Designing a minibinder against a Streptomyces Fic toxin

The target is the toxin component of a Streptomyces Fic family toxin-antitoxin system, possibly a single domain: MQLTIDRAWLLEIIEQRLQDRPDVVDWGATAAAVARHKDSVFDQVVYPEPHHRAAALLQSLLRIPALSHSNELFALSVAYGFLNMCGLTVSAKAEEVGDLVEATLAGTLDVRQIAEHFRNWTR

The starting binder: SRSVVKRLAKQLYSYFLGEDDEEALEVLAREDFDFGAAINILVQGQREGKSRSEVAELLKAFVERNR

Predicted complex (target, then binder):
């Protein structure tokens, strides 16, 4: 039933899972990520698959940094946590994750492309 | 990207709570280290309500299996 996440869940990750508890420097960035991944147009969900919703979260939090530091781990933790809530388990090597994050930051991957990587990494 | 991997490794290493275990940091920084599984440990701990120290122990155990 819960196929989306809310901002309280993001704040819990920041508070409990990120060492040195980074400051939130852009509260709008957290709100934007939450709104984007569950967006709908004319009563149709923009991102109907879990991998696409996770990709939207990742892309939003990487490209619009919310925190003073640790934004990469934050974005990955949010995306992986979402996939986990959907019953999916991620396995991906550091090189693959690094390449995905770098390409996303560079703006060379869209949500569909990110989601395909997540599909390859989940069971 | 090697620089992203190193940043993520340092972020994960912060869970060792200031312990001086450079071998663990080197394991975390390997290109073939399973970041997906490591991050999954963090996320599962959140879902299960585990404390920071409980999650740290799980992450340390995972790193030990990969030495």

All structures and outcomes here are computed predictions, not laboratory measurements.

1. What happens with asparagine in place of the binder's Tyr15 and arginine in place of its Gln46? The mutant scores about level with the starting design, which remains the incumbent. Loop residue Arg46 gains a salt bridge to target Glu12, while Asn15, in helix 1, hydrogen-bonds the target backbone at Gln19 instead of Arg17 and Leu18. Gains and losses may cancel.

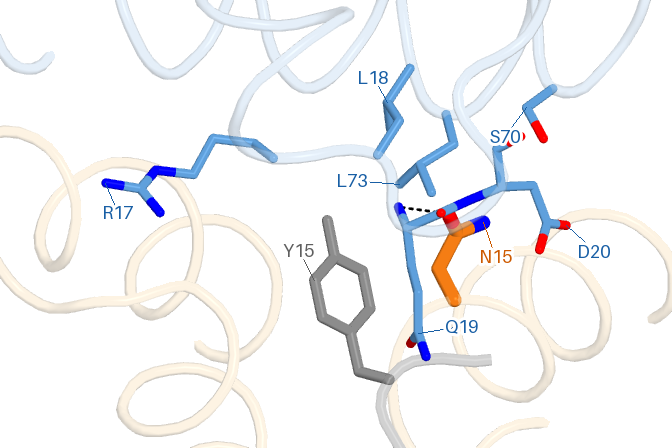
Asparagine (orange) in place of Tyr15 (gray), with target Arg17, Leu18 and Gln19 (blue). These views use one predicted model apiece and draw its polar contacts as dashes; some don't hold up in repeat predictions, and the text doesn't count them.

2. How does the binder fare with valine in place of both Phe33 and Ile39? Predicted affinity increases, and this mutant becomes the incumbent. Loop position 33 loses its backbone hydrogen bond to target Ala94. In helix 3, Val39 keeps target Tyr80 but releases Leu73 and Leu76. Binder Phe16 and Phe35 gain contact with target Arg17 and Lys93, respectively, so smaller side chains may let their neighbors settle differently.

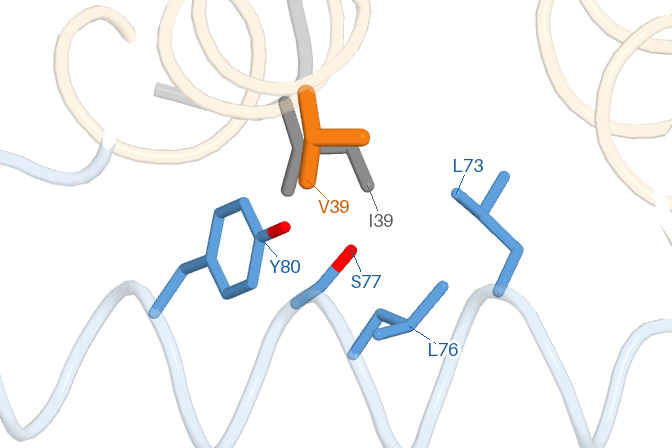
Valine in place of Ile39, with target Leu73, Leu76 and Tyr80.

3. What about histidine in place of Phe16 and glutamine in place of Leu42? This pair scores below the incumbent. Position 16 lets go of target Arg17, and position 42, in helix 3, trades packing against target Leu73 for a hydrogen bond to Ser77. That polar bond may not repay the lost hydrophobic contact.

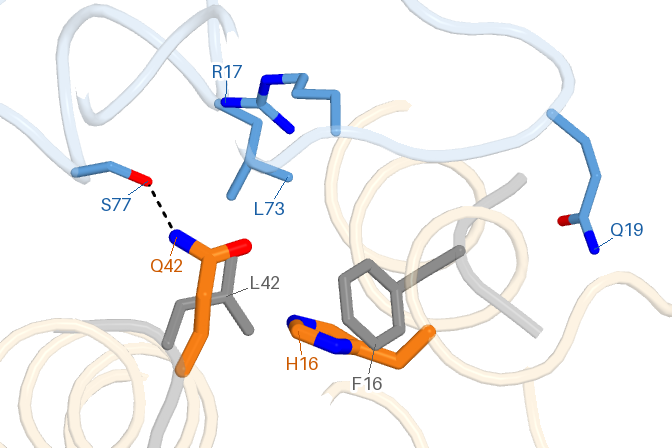
Glutamine in place of Leu42 and histidine in place of Phe16, with target Arg17, Leu73 and Ser77.

4. What comes of phenylalanine in place of Tyr15, with methionine in place of both Phe16 and Leu42? The mutant is inferior by the score. Phe15 makes backbone hydrogen bonds with target Gln19 and Asp20, Met16 retains target Arg17, and Met42 spreads across target Arg17, Leu73 and Ser77. These broader contacts do not explain the decline.

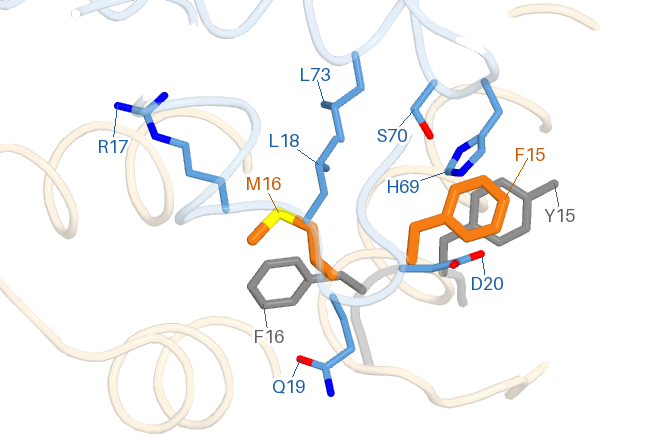
Phenylalanine in place of Tyr15 and methionine in place of Phe16, with target Arg17, Gln19 and Asp20.

5. And tryptophan in place of Arg7, asparagine in place of Asp34 and alanine in place of Gln46? Predicted affinity decreases sharply, and the binder cannot be placed reliably. Previously, Arg7 formed a salt bridge with target Glu72, Asp34 hydrogen-bonded target Ser91 and Ala92, and Gln46 lay against target Glu12 and Arg17. Disturbing all three sites may be too much.

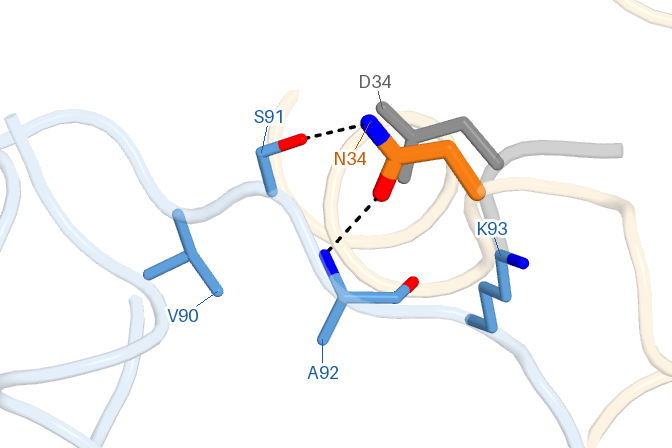
Asparagine in place of Asp34, with target Ser91, Ala92 and Lys93.

6. What does isoleucine in place of both Val4 and Ala37 do? It is predicted to diminish binding greatly. In helix 1, Ile4 keeps target Val101 and Glu102 but loses Gly98, while position 37 still only grazes target Val90. The extra bulk may fit poorly, though the contact changes look small for such a fall.

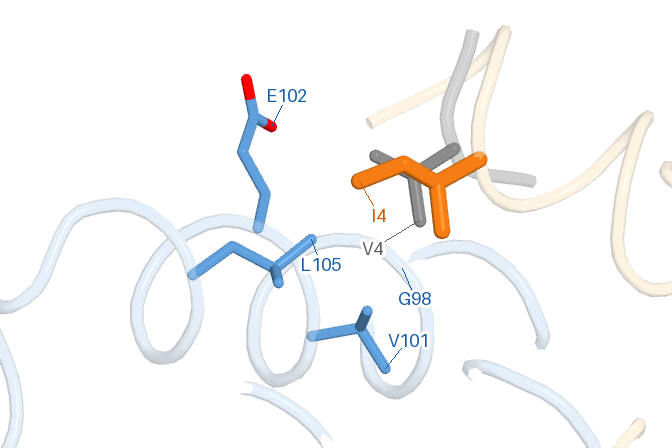
Isoleucine in place of Val4, with target Gly98, Val101 and Glu102.

7. Where does glutamate in place of Asp34, with methionine in place of Gln44, leave the binder? It scores far below the incumbent. Glu34 preserves the hydrogen bonds to target Ser91 and Ala92 but no longer nestles against Ser91. Position 44 stays marginal, beside target Asn84. The loop may need aspartate's shorter reach, although either substitution could be responsible.

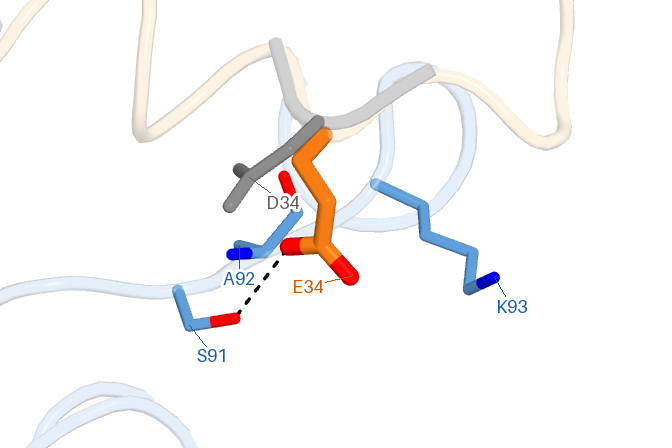
Glutamate in place of Asp34, with target Ser91, Ala92 and Lys93.

8. What follows from threonine in place of Ser1, lysine in place of Arg7 and glutamate in place of Lys50? Predicted affinity decreases steeply. Thr1 still hydrogen-bonds target Asp99 and Glu102, Lys7 keeps the salt bridge to target Glu72, and Glu50 keeps a backbone bond to target Arg17. Binder positions 1 and 4 both lose target Gly98, but the contacts offer no clear cause.

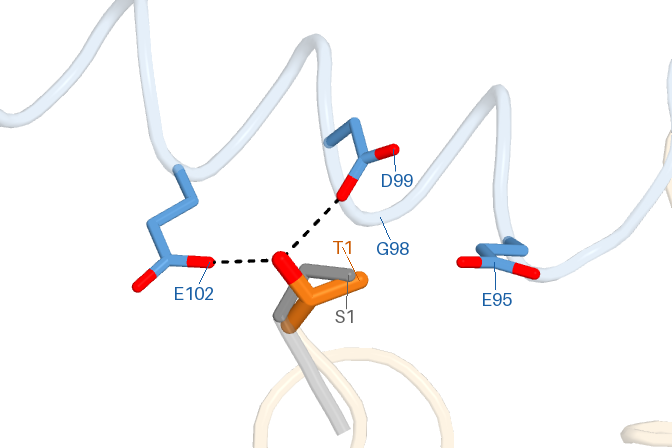
Threonine in place of Ser1, with target Gly98, Asp99 and Glu102.

9. How about tyrosine in place of both Gly36 and Lys50? The score is essentially unchanged, so the incumbent stays. In helix 3, Tyr36 exchanges glycine's backbone bond to target Ala92 for packing that includes target Tyr80, Val97 and Trp121. The binder shifts, and position 50 loses target Arg17, perhaps offsetting the new aromatic contact.

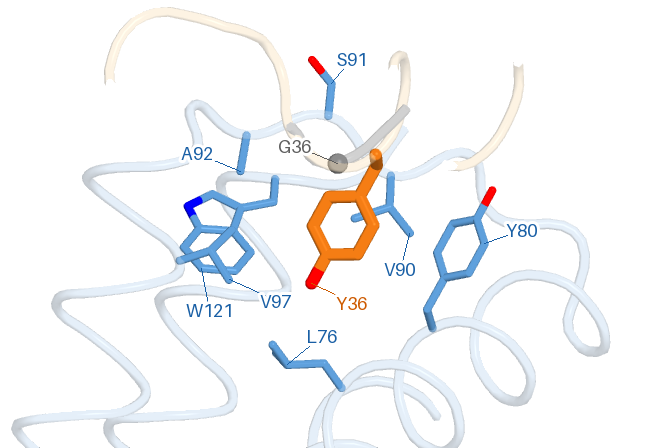
Tyrosine in place of Gly36, with target Tyr80, Ala92, Val97 and Trp121.

10. What if the binder has isoleucine in place of Leu12, tyrosine in place of Phe16 and arginine in place of Phe35? It is far inferior by the score, with no trustworthy bound arrangement. Leu12 had only brushed target Leu73, and Phe16 had rested on target Arg17. Phe35, in helix 3, had covered target Lys93, Ala94 and Val97, where nonpolar surface and a nearby positive charge plausibly disfavor arginine.

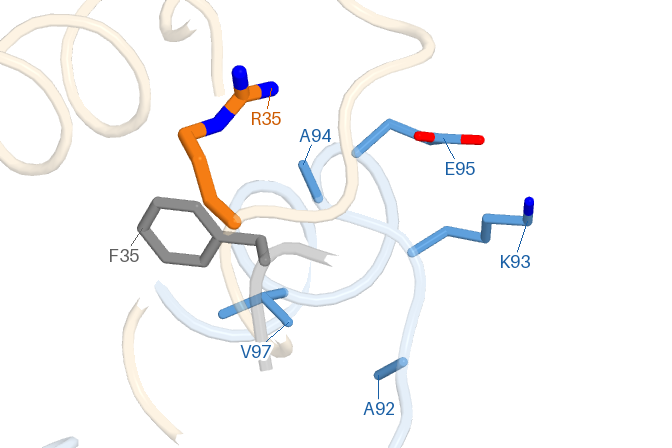
Arginine in place of Phe35, with target Lys93, Ala94 and Val97.

11. What of proline in place of Asp21, aspartate in place of Gln44 and methionine in place of Arg47? Together they are predicted to boost binding, giving a new incumbent. Position 21, in helix 2, still makes no lasting contact, and position 44 still skims target Asn84. Loop residue Met47 keeps target Asn84 and adds Met85, while binder Leu8 and Leu12 regain target Leu73. Better hydrophobic packing is a plausible reason.

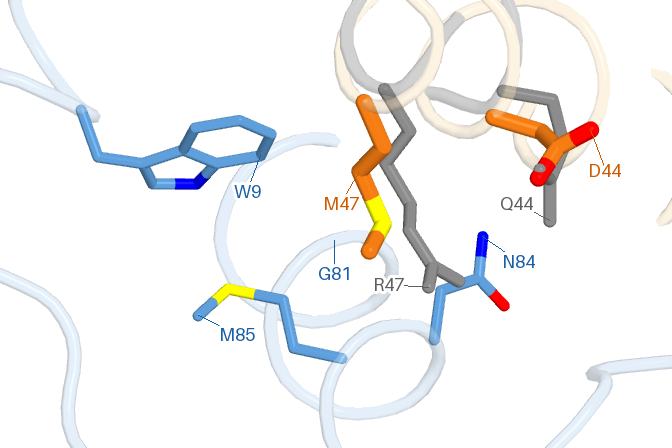
Methionine in place of Arg47 and aspartate in place of Gln44, with target Trp9, Asn84 and Met85.

12. How do arginine in place of Asn40 and isoleucine in place of Leu42 compare? The mutant scores far below the incumbent, and its placement is uncertain. Asn40 had hydrogen-bonded the backbone of target Val90, and Leu42 had leaned on target Arg17 and Leu73. A long charged side chain or altered branching may unseat helix 3.

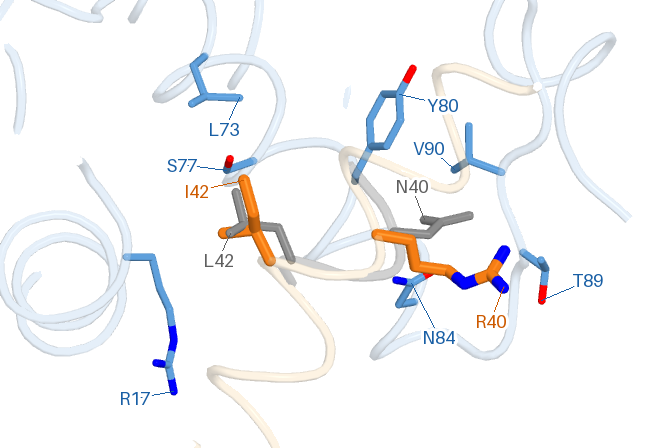
Arginine in place of Asn40 and isoleucine in place of Leu42, with target Arg17, Leu73 and Val90.

13. What results from phenylalanine in place of Val33 and leucine in place of Gln46? Predicted affinity decreases. Phe33 keeps the backbone bond to target Ala94 that valine makes in the incumbent. Leu46 gives up a hydrogen bond to target Glu12 and reaches Ile13. Binder Lys10 and Tyr13 lose their backbone bonds to target Gln19, which may contribute.

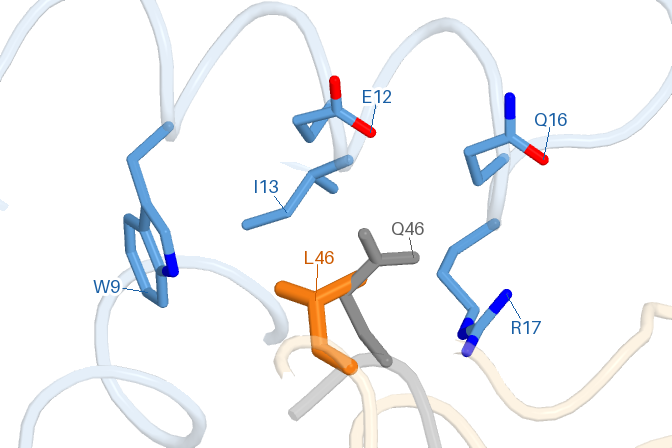
Leucine in place of Gln46, with target Trp9, Glu12, Ile13 and Arg17.

14. And proline in place of Glu31, again with leucine in place of Gln46? This mutant is superior by the score and becomes the incumbent. Loop residue Pro31 removes a negative charge near target Glu95 and makes backbone bonds with Ala94 as well as Glu95. Leu46 lies against target Glu12, Ile13, Gln16 and Arg17. Since Leu46 also appears in the previous mutant, the difference probably comes from relieving repulsion, stiffening the loop or keeping Val33.

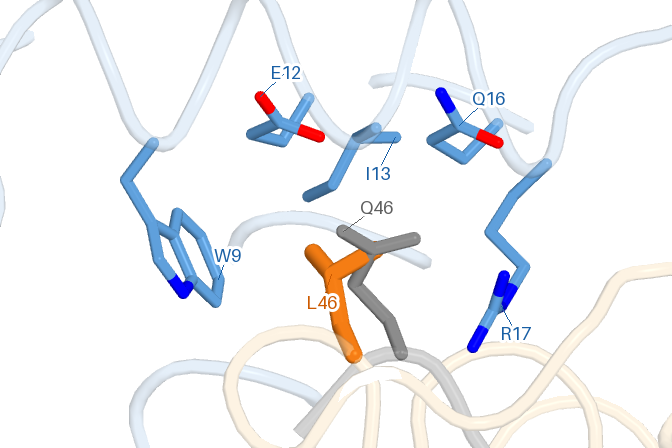
Leucine in place of Gln46, with target Glu12, Ile13, Gln16 and Arg17.

15. What is the effect of lysine in place of Arg7, tryptophan in place of Pro31 and aspartate in place of Leu42? They are predicted to diminish binding severely, leaving no dependable model of the complex. The old residues had engaged the target at Glu72, at Ala94 and Glu95, and at Arg17 and Leu73, respectively. Burying aspartate's charge against target Leu73 is one possible cost.

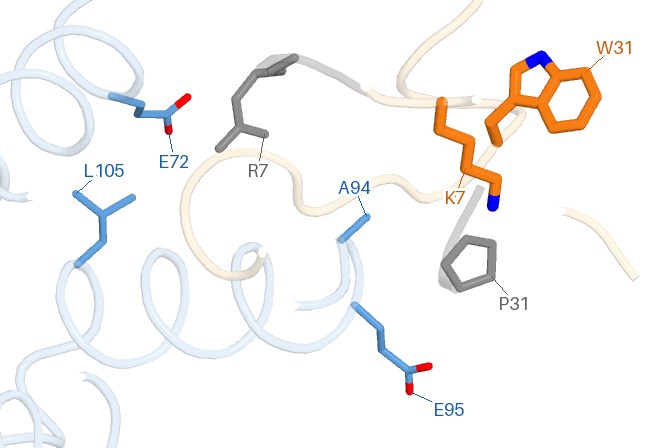
Tryptophan in place of Pro31 and lysine in place of Arg7, overlaid on the incumbent's pose, with target Glu72, Ala94 and Glu95.

16. What happens with isoleucine in place of Pro31 and methionine in place of Leu42? The mutant scores far below the incumbent, and where it sits is unclear. Both substitutions are nonpolar, so shape may matter: proline could brace the loop at target Ala94 and Glu95, and leucine could fit better against target Arg17 and Leu73.

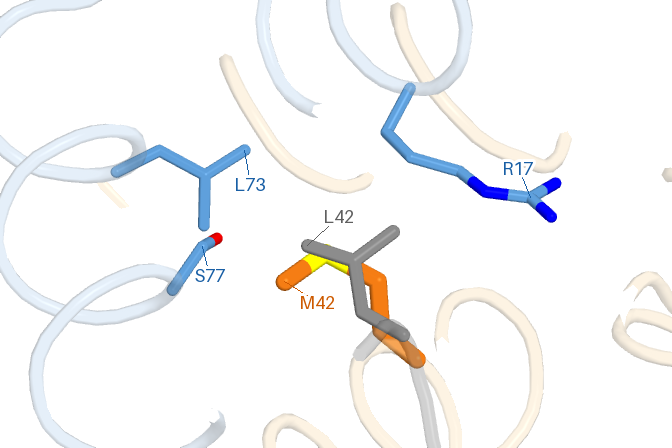
Methionine in place of Leu42, with target Arg17, Leu73 and Ser77.

The best design is mutant 14, which also carries the substitutions of mutants 2 and 11 and scores far above the start: SRSVVKRLAKQLYSYFLGEDPEEALEVLARPDVDFGAAVNILVDGLMEGKSRSEVAELLKAFVERNR

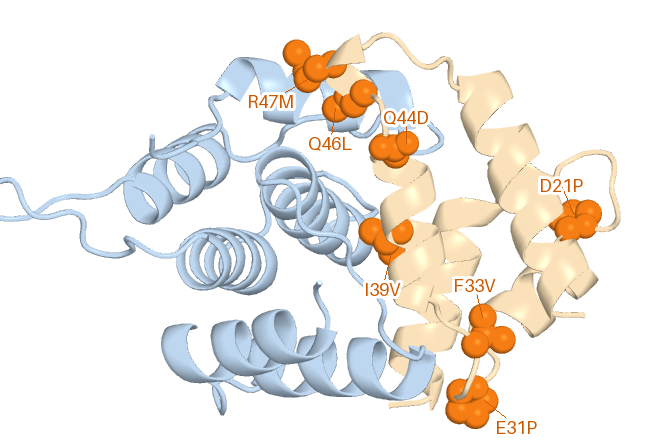
The final complex, with the target pale blue, the binder pale orange and side chains changed from the start as orange spheres.

What, then, does this target want? Along binder helix 1, the predictions favor a small polar Ser1 at target Asp99 and Glu102, a compact Val4 at target Gly98 and Val101, Arg7 opposite target Glu72, and Leu8 and Leu12 against target Leu73. The same helix hydrogen-bonds target Gln19.

Binder residues 31 to 36 follow target Ser91 to Glu95, largely through backbone hydrogen bonds. Here the predictions favor a rigid, uncharged Pro31, a small Val33, a short acidic Asp34 and an aromatic Phe35. Further along, they favor nonpolar side chains: Val39, Leu42 and Val43 against the target helix bearing Leu73 and Tyr80, and Leu46 and Met47 against the one bearing Trp9 and Arg17.

The predictions disfavor every tested mutant that replaces binder Arg7, Phe16, Asp34 or Leu42, even conservatively, and those that put charge at 35 or 42. Because substitutions always came in groups, these preferences remain inferences, and extra contacts alone do not ensure higher predicted affinity.